Side-chain edits in a minibinder against a Bacteroidota WG repeat-containing protein

Target sequence: MKMFLILTISLLSFHMVSAQLTPFKDKETQLYGYKSPTGAIIVAPQYSMANAFRNGMAAVNKGAVVKNVTANGGKWGFLDSAGHVAIPLIYDYVQDFRGDSARVVKGRKKYLIDKTGKVIDEIRRYEIIRHPDPIDWKAKQ

Starting minibinder, 75 residues: MSKLSEEQLEVLGDLAKAFQDGGDLFSVEELFEALSGEERKEVADYINETSDDSQFKYFINYTFKKVEKEEAEAQ

The predicted pose of the binder on its target:
Amino acid sequence: MKMFLILTISLLSFHMVSAQLTPFKDKETQLYGYKSPTGAIIVAPQYSMANAFRNGMAAVNKGAVVKNVTANGGKWGFLDSAGHVAIPLIYDYVQDFRGDSARVVKGRKKYLIDKTGKVIDEIRRYEIIRHPDPIDWKAKQ
Amino acid sequence: MSKLSEEQLEVLGDLAKAFQDGGDLFSVEELFEALSGEERKEVADYINETSDDSQFKYFINYTFKKVEKEEAEAQ
């Protein structure tokens, strides 16, 4: 009885711990933080932009200036599922994680990184389908 | 605001889809590099006015400023 009850509590606790944090915008500061499913503030408002969690990681920006829903500047990084900075905010732009990797931009370079922030590969233009062709753009005027 | 043709709007929709679905980080940059400054601004303004995708809008504005800066430095 006690072992089964302890196991059940552990499963519930694991389930609640793995429940996703959600971003919220603080009206006074206009900065984003993250709340638990029960509404507790887990990450205090501090980010200029904050994405929903994808694959256990959330992209965040600090330092961008947001004007009329248009953001510019700052640096991007990622939070883990507990709301801790897992990947430092050093990138000019990031995409959300797709599976176990994400595409990021630093200067003129574009990389594929893993959930620890380790560079897996450098993404090169030759491997991307190009859209649109500039000639097609002008002909479509 | 200059008027974009329906074919040009379809190209912008394809760009958004390539970004969102395919993770394409190059096509907007290549388009902006080939456009004049006036054309770049027209595209950026349109997307900022009409898109509800904050990540795409951020990428558009980031790329616009990057290409403008690179063009200015080359002069």
């Amino acid at each position: 009885m006690k072992m089964f009850l302890i196991l059940t509590i552990s499963l519930l606790s694991f389930h609640m711990v793995s429940a996703q944090l959600t971003p919220f915008k603080d009206k006074e500061t206009q900065l984003y933080g993250y709340k638990s499913p029960t509404g507790a503030i887990i990450v205090a408002p501090q980010y200029s932009m904050a994405n929903a969690f994808r694959n256990g990681m959330a992209a965040v920006n600090k330092g961008a200036v947001v004007k009329n829903v248009t953001a510019n500047g700052g640096k991007w990084g990622f939070l883990d599922s507990a709301g801790h900075v897992a990947i430092p905010l050093i990138y000019d732009y990031v995409q959300d994680f797709r599976g176990d990797s994400a595409r990021v931009v630093k200067g003129r370079k574009k990389y594929l990184i893993d959930k620890t922030g380790k560079v897996i590969d450098e993404i090169r233009r030759y491997e991307i389908i190009r859209h649109p062709d500039p000639i097609d753009w002008k002909a479509k005027q | 605001m200059s008027k974009l043709s329906e074919e040009q709007l379809e190209v912008l929709g394809d760009l958004a889809k390539a970004f969102q679905d395919g993770g394409d980080l190059f096509s907007v940059e290549e388009l902006f590099e080939a456009l004049s400054g006036e054309e770049r601004k027209e595209v950026a303004d349109y997307i900022n006015e009409t898109s509800d995708d904050s990540q795409f809008k951020y990428f558009i504005n980031y790329t616009f400023k990057k290409v403008e800066k690179e063009e200015a430095e080359a002069q």

In the starting complex, binder helix 1 and nearby aliphatic residues gather around target W137. Binder F19, L25, Y58 and F59 surround target Y93, with Y58 also reaching target M49, A71 and W76. Glutamates in binder helices 2 and 4 pair with a basic patch formed by target R108, K110 and R125. All structures and binding effects here are predictions and may be mistaken. Edited positions always belong to the binder, and each variant is compared with the incumbent, the best design so far.

1. E to D at position 7, Q to S at 8, F to Y at 19 and E to K at 70 greatly reduce predicted binding. No reliable complex emerges. The original residues meet target K140, W137, Y93 and R108, respectively. Reversing the charge at 70 may turn a salt bridge into repulsion, but no edit is tested alone.

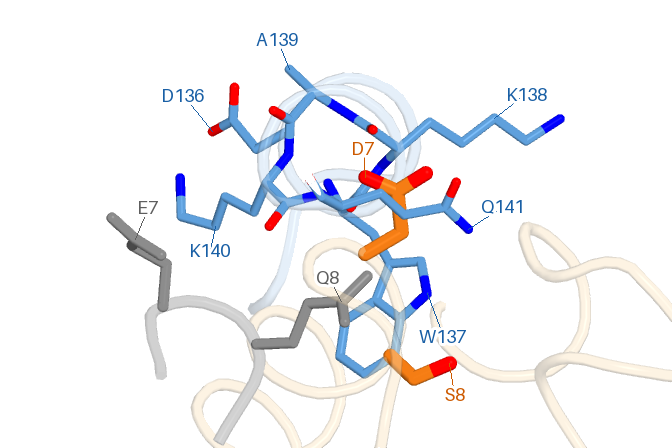
E to D at 7 and Q to S at 8, overlaid on the starting pose near target W137, K140 and Q141, with old side chains gray, new ones orange and target residues blue. Only one of the repeated predictions is pictured each time, with dashes for its possible hydrogen bonds; the description keeps to bonds found in a majority of the models.

2. D to E at position 21, G to S at 37, S to F at 54 and Y to F at 58 give a better predicted binder, which becomes the incumbent. Position 21 keeps its backbone hydrogen bond to target R98, 37 makes no lasting contact, and 54 still only grazes target M49. F58 loses hydrogen bonds to target G73 and W76 but adds packing against target N72, while binder Q55 gains a backbone bond to target Y93. The contacts single out no cause.

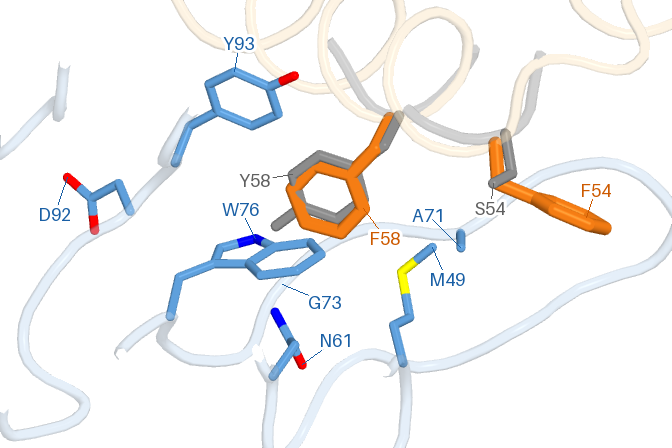
Y to F at 58 and S to F at 54, with target M49, A71, W76 and Y93.

3. Q to M at position 8, Q to R at 20, E to D at 29 and Q to E at 55 rank far worse, with no dependable binding mode. Q55 hydrogen-bonds to target D96, which could repel a glutamate. The shorter D29 may also struggle to reach target K110 and R125, and R20 brings positive charge near target R98.

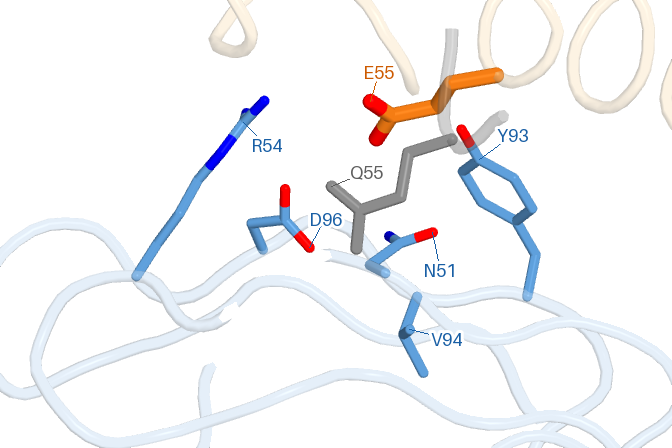
Q to E at 55, with target N51, R54, Y93 and D96.

4. E to K at position 7 and Q to E at 55 are predicted to be very harmful. The binder's placement becomes uncertain, but the old contacts suggest that both edits bring like charges together: lysine beside target K140, and glutamate beside target D96.

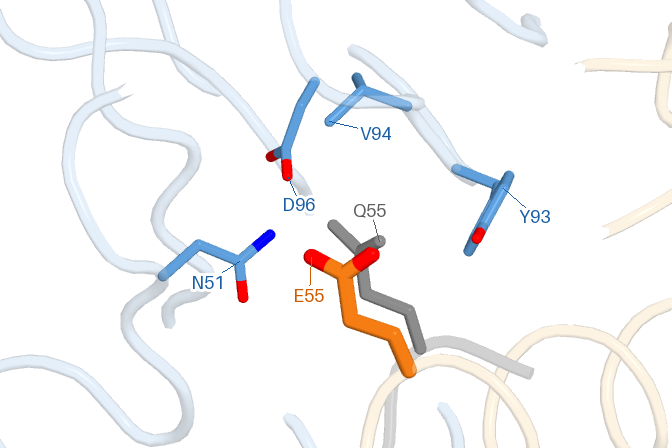
Q to E at 55, overlaid on the incumbent's pose near target N51, Y93 and D96.

5. With Q to E at position 8, F to K at 19, F to Y at 59 and K to N at 65, the modelled interface deteriorates sharply and has no settled geometry. In the incumbent, Q8 lies against target W137, K65 against target N72, and both phenylalanines against target Y93. Replacing the ring at 19 with a charge is one plausible cost.

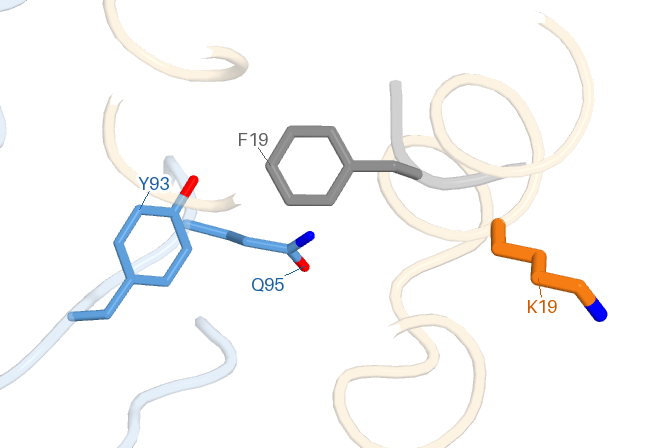
F to K at 19, overlaid on the incumbent's pose beside target Y93 and Q95.

6. E to M at position 21 and F to I at 59 give a much poorer predicted binder that cannot be placed reliably. Position 21 bonds to target R98 through its backbone, which methionine could also do. Suspicion therefore leans toward the loss of the ring at 59, which rests on target Y93.

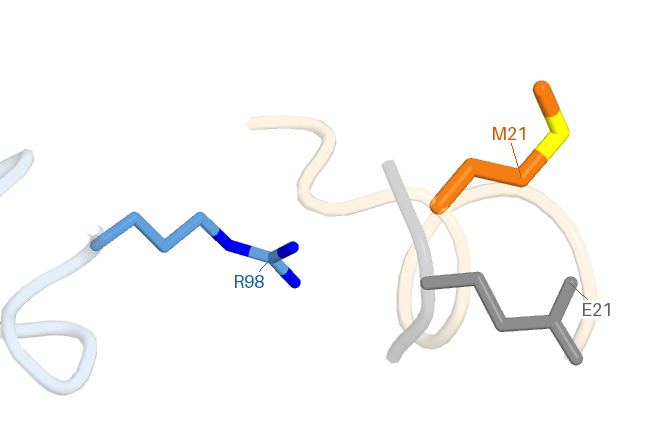
E to M at 21, overlaid on the incumbent's pose beside target R98.

7. F to Y at position 58 and K to E at 66 greatly improve predicted binding, and both are carried forward. Y58 keeps the ring's packing and adds hydrogen bonds to target W76 and the backbone of target G73 and D92. E66 only brushes the target, but the edit removes a positive charge near target K110. Binder E29 and E33 also gain salt bridges to target R108. Hydrogen bonding and better charge matching may both contribute.

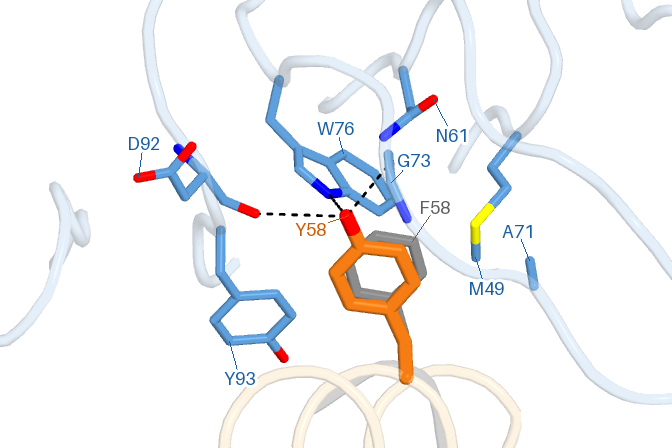
F to Y at 58, with target G73, W76, D92 and Y93.

8. Q to A at position 8, L to F at 35, E to D at 39 and F to S at 59 rank far worse, leaving no credible complex. Q8 and L35 both touch target W137, whereas E39 is marginal. Serine probably cannot replace the packing of F59 against target Y93, though the size changes around the tryptophan may also matter.

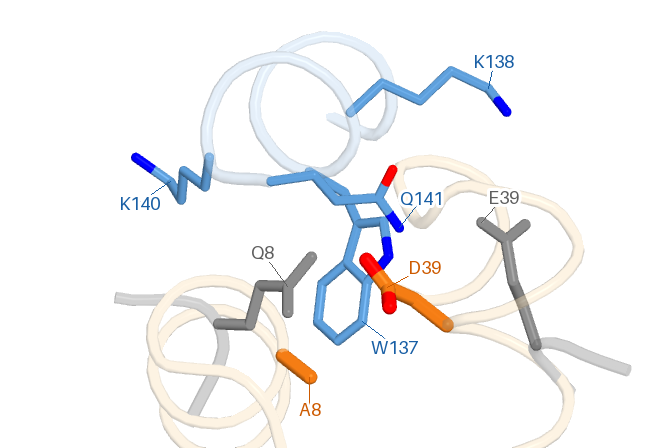
Q to A at 8 and E to D at 39, overlaid on the incumbent's pose near target W137, K138 and K140.

9. F to V at position 19, E to H at 33, E to R at 39 and F to L at 59 are predicted to be strongly harmful, and the bound arrangement is unresolved. The variant removes two rings that contact target Y93 and the carboxylate at 33 that pairs with target R108 and R125. Either loss could account for the result.

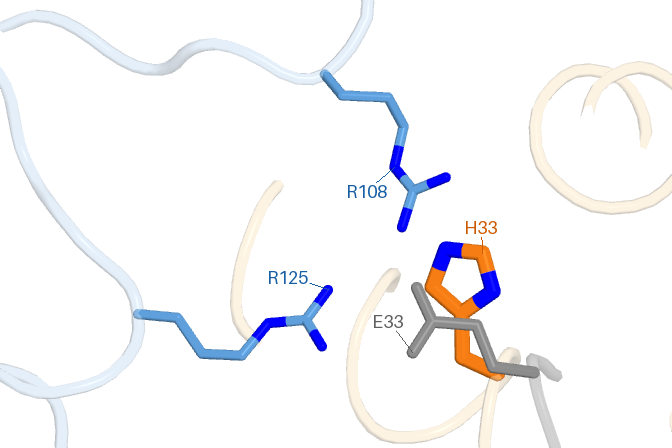
E to H at 33, overlaid on the incumbent's pose near target R108 and R125.

10. E to A at position 7 and Y to F at 58 sharply reduce predicted binding, with no trustworthy pose. E7 lies against target K140. Phenylalanine lacks the hydroxyl that lets Y58 hydrogen-bond to the target, a likely cost. Variant 2 improved while carrying that same edit, however, so its effect may depend on the surrounding sequence.

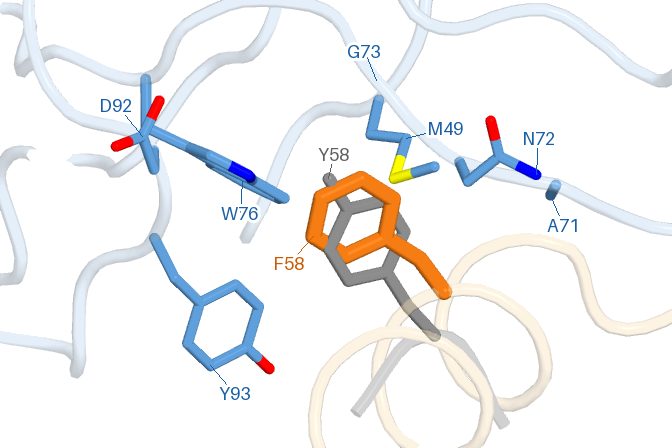
Y to F at 58, with target M49, G73, W76 and D92.

11. With E to A at position 7, L to K at 9, F to Y at 59 and F to L at 64, the modelled interface improves, and this variant becomes the incumbent. A7 still touches target K140, Y59 still rests on target Y93, and positions 9 and 64 make no persistent contact, so the gain has no evident source. Tolerance of A7 and Y59 here points toward the other edits in variants 10 and 5.

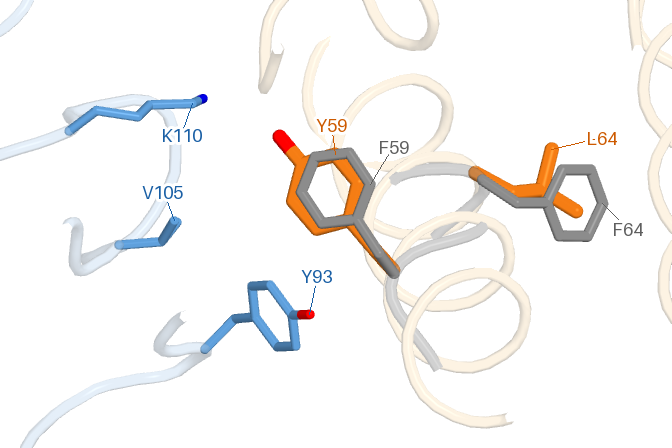
F to Y at 59 and F to L at 64, with target Y93, V105 and K110.

12. K to P at position 65 and V to F at 67 give a far poorer predicted binder. F67 gains packing against target V105 and R108, but P65 loses the lysine's hydrogen bond and packing with target N72. Proline lacks a backbone amide hydrogen and may also distort helix 4.

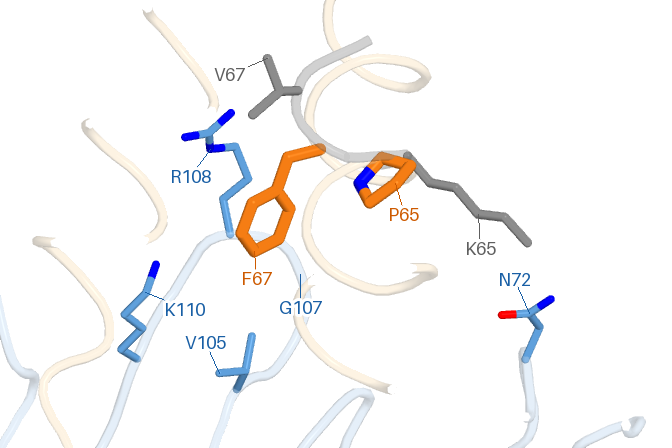
V to F at 67 and K to P at 65, with target N72, V105 and R108.

13. L to Q at position 12, L to I at 15, G to E at 22 and L to A at 31 leave predicted binding essentially unchanged, and the incumbent stays. Q12 largely loses contact with target W137, while A31 retains it. Position 15 shifts from target H131 to I135, and 22 keeps its backbone bond to target R103. These positions appear to allow some latitude.

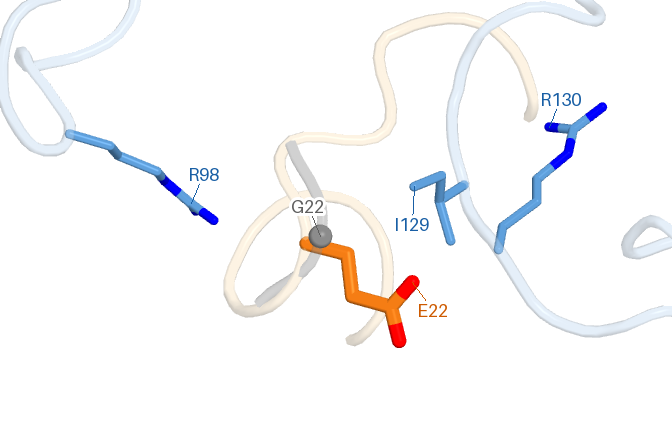
G to E at 22, with target R98, I129 and R130.

14. L to E at position 25, F to Y at 26, N to D at 48 and Y to F at 62 rank far worse, without a convincing complex. E25 puts a charge where leucine fits against target Y93, Q95, R103 and K110. Y26 adds a hydroxyl to a ring packed by target I123 and I128, and D48 adds charge beside target T70. F62 presumably forfeits hydrogen bonds to target D92 and G107. These effects cannot be separated.

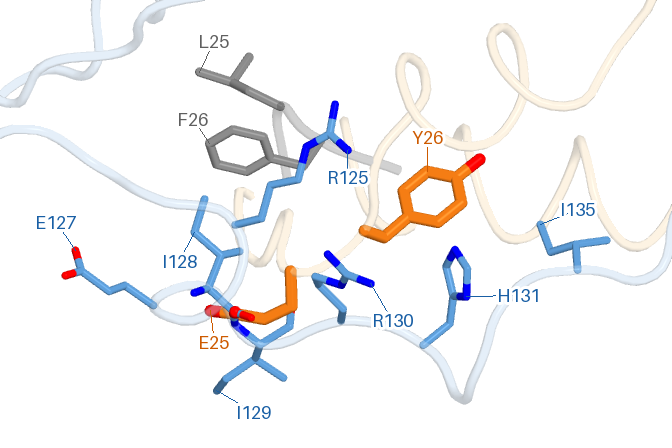
F to Y at 26 and L to E at 25, overlaid on the incumbent's pose with target R125, I128, R130 and H131.

15. E to L at position 29 and Q to M at 55 make the modelled interface deteriorate severely. L29 gives up salt bridges to target R108, K110 and R125. M55 trades side-chain hydrogen bonds with target N51 and Y93 for packing against target W76 and Y93 and a backbone bond. Binder L25 also loses contact with target Y93 and Q95. The new nonpolar contact apparently cannot repay these losses.

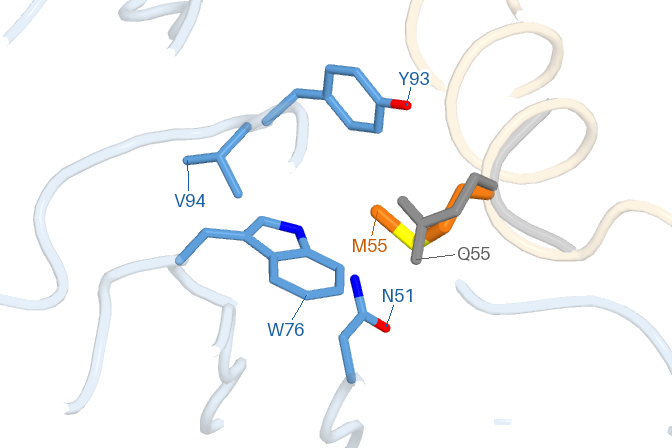
Q to M at 55, with target N51, W76 and Y93.

16. A to F at position 7, L to F at 25, L to P at 31 and E to F at 33 are predicted to be highly harmful. With no well-defined complex, the reasons are tentative. Proline may disrupt helix 2 where L31 meets target W137, F33 cannot form salt bridges with target R108 and R125, and the rings at 7 and 25 may be too bulky.

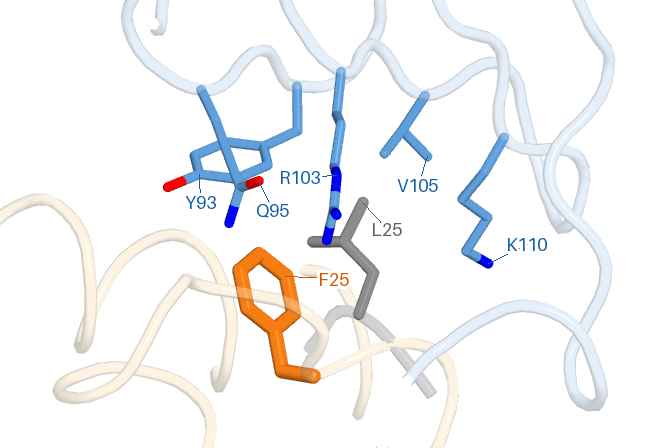
L to F at 25, overlaid on the incumbent's pose among target Y93, Q95, R103 and K110.

17. Q to H at position 8, D to A at 24, F to M at 26 and E to Y at 70 greatly reduce predicted binding. H8 keeps its contact with target W137 but not target K140 or Q141, and A24 sheds only glancing contacts. M26 no longer reaches target I123, R124 or I128, while Y70 replaces a salt bridge to target R108 with packing. The losses at 26 and 70 seem the likeliest causes.

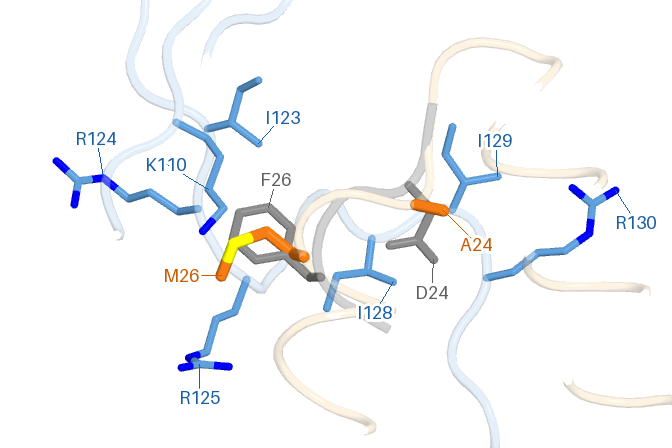
F to M at 26 and D to A at 24, with target K110, I123, R125 and I128.

The best design is variant 11, which also inherits from variants 2 and 7 and ranks far better than the start, with a confidently predicted interface.

Final sequence: MSKLSEAQKEVLGDLAKAFQEGGDLFSVEELFEALSSEERKEVADYINETSDDFQFKYYINYTLKEVEKEEAEAQ

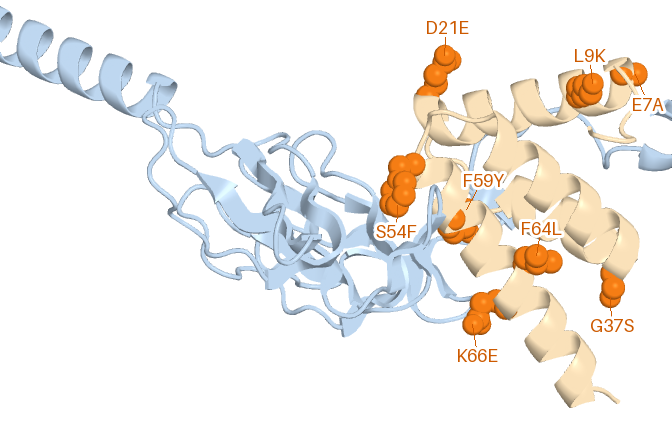
The final complex, with the target pale blue, the binder pale orange and side chains that differ from the start as orange spheres.

The predictions favor a binder that surrounds target Y93 with aromatic rings at 19, 58 and 59 and a leucine at 25. Tyrosine suits 58, where it both packs and hydrogen-bonds, while 59 accepts phenylalanine or tyrosine. Binder Q55, Y62 and K65 add hydrogen bonds along helix 4. At the target's basic patch, the predictions favor F26 for packing, glutamates at 29, 30, 33 and 70, and no positive charge at 66. Target W137 is covered by mostly aliphatic side chains and binder Q8, with some freedom at 12 and 31.

The predictions disfavor removing rings beside target Y93, placing charges at 19 or 25, putting an acid at 55, giving up the salt bridges, and introducing proline into helices. Because every variant combines edits, these preferences for individual positions remain inferences.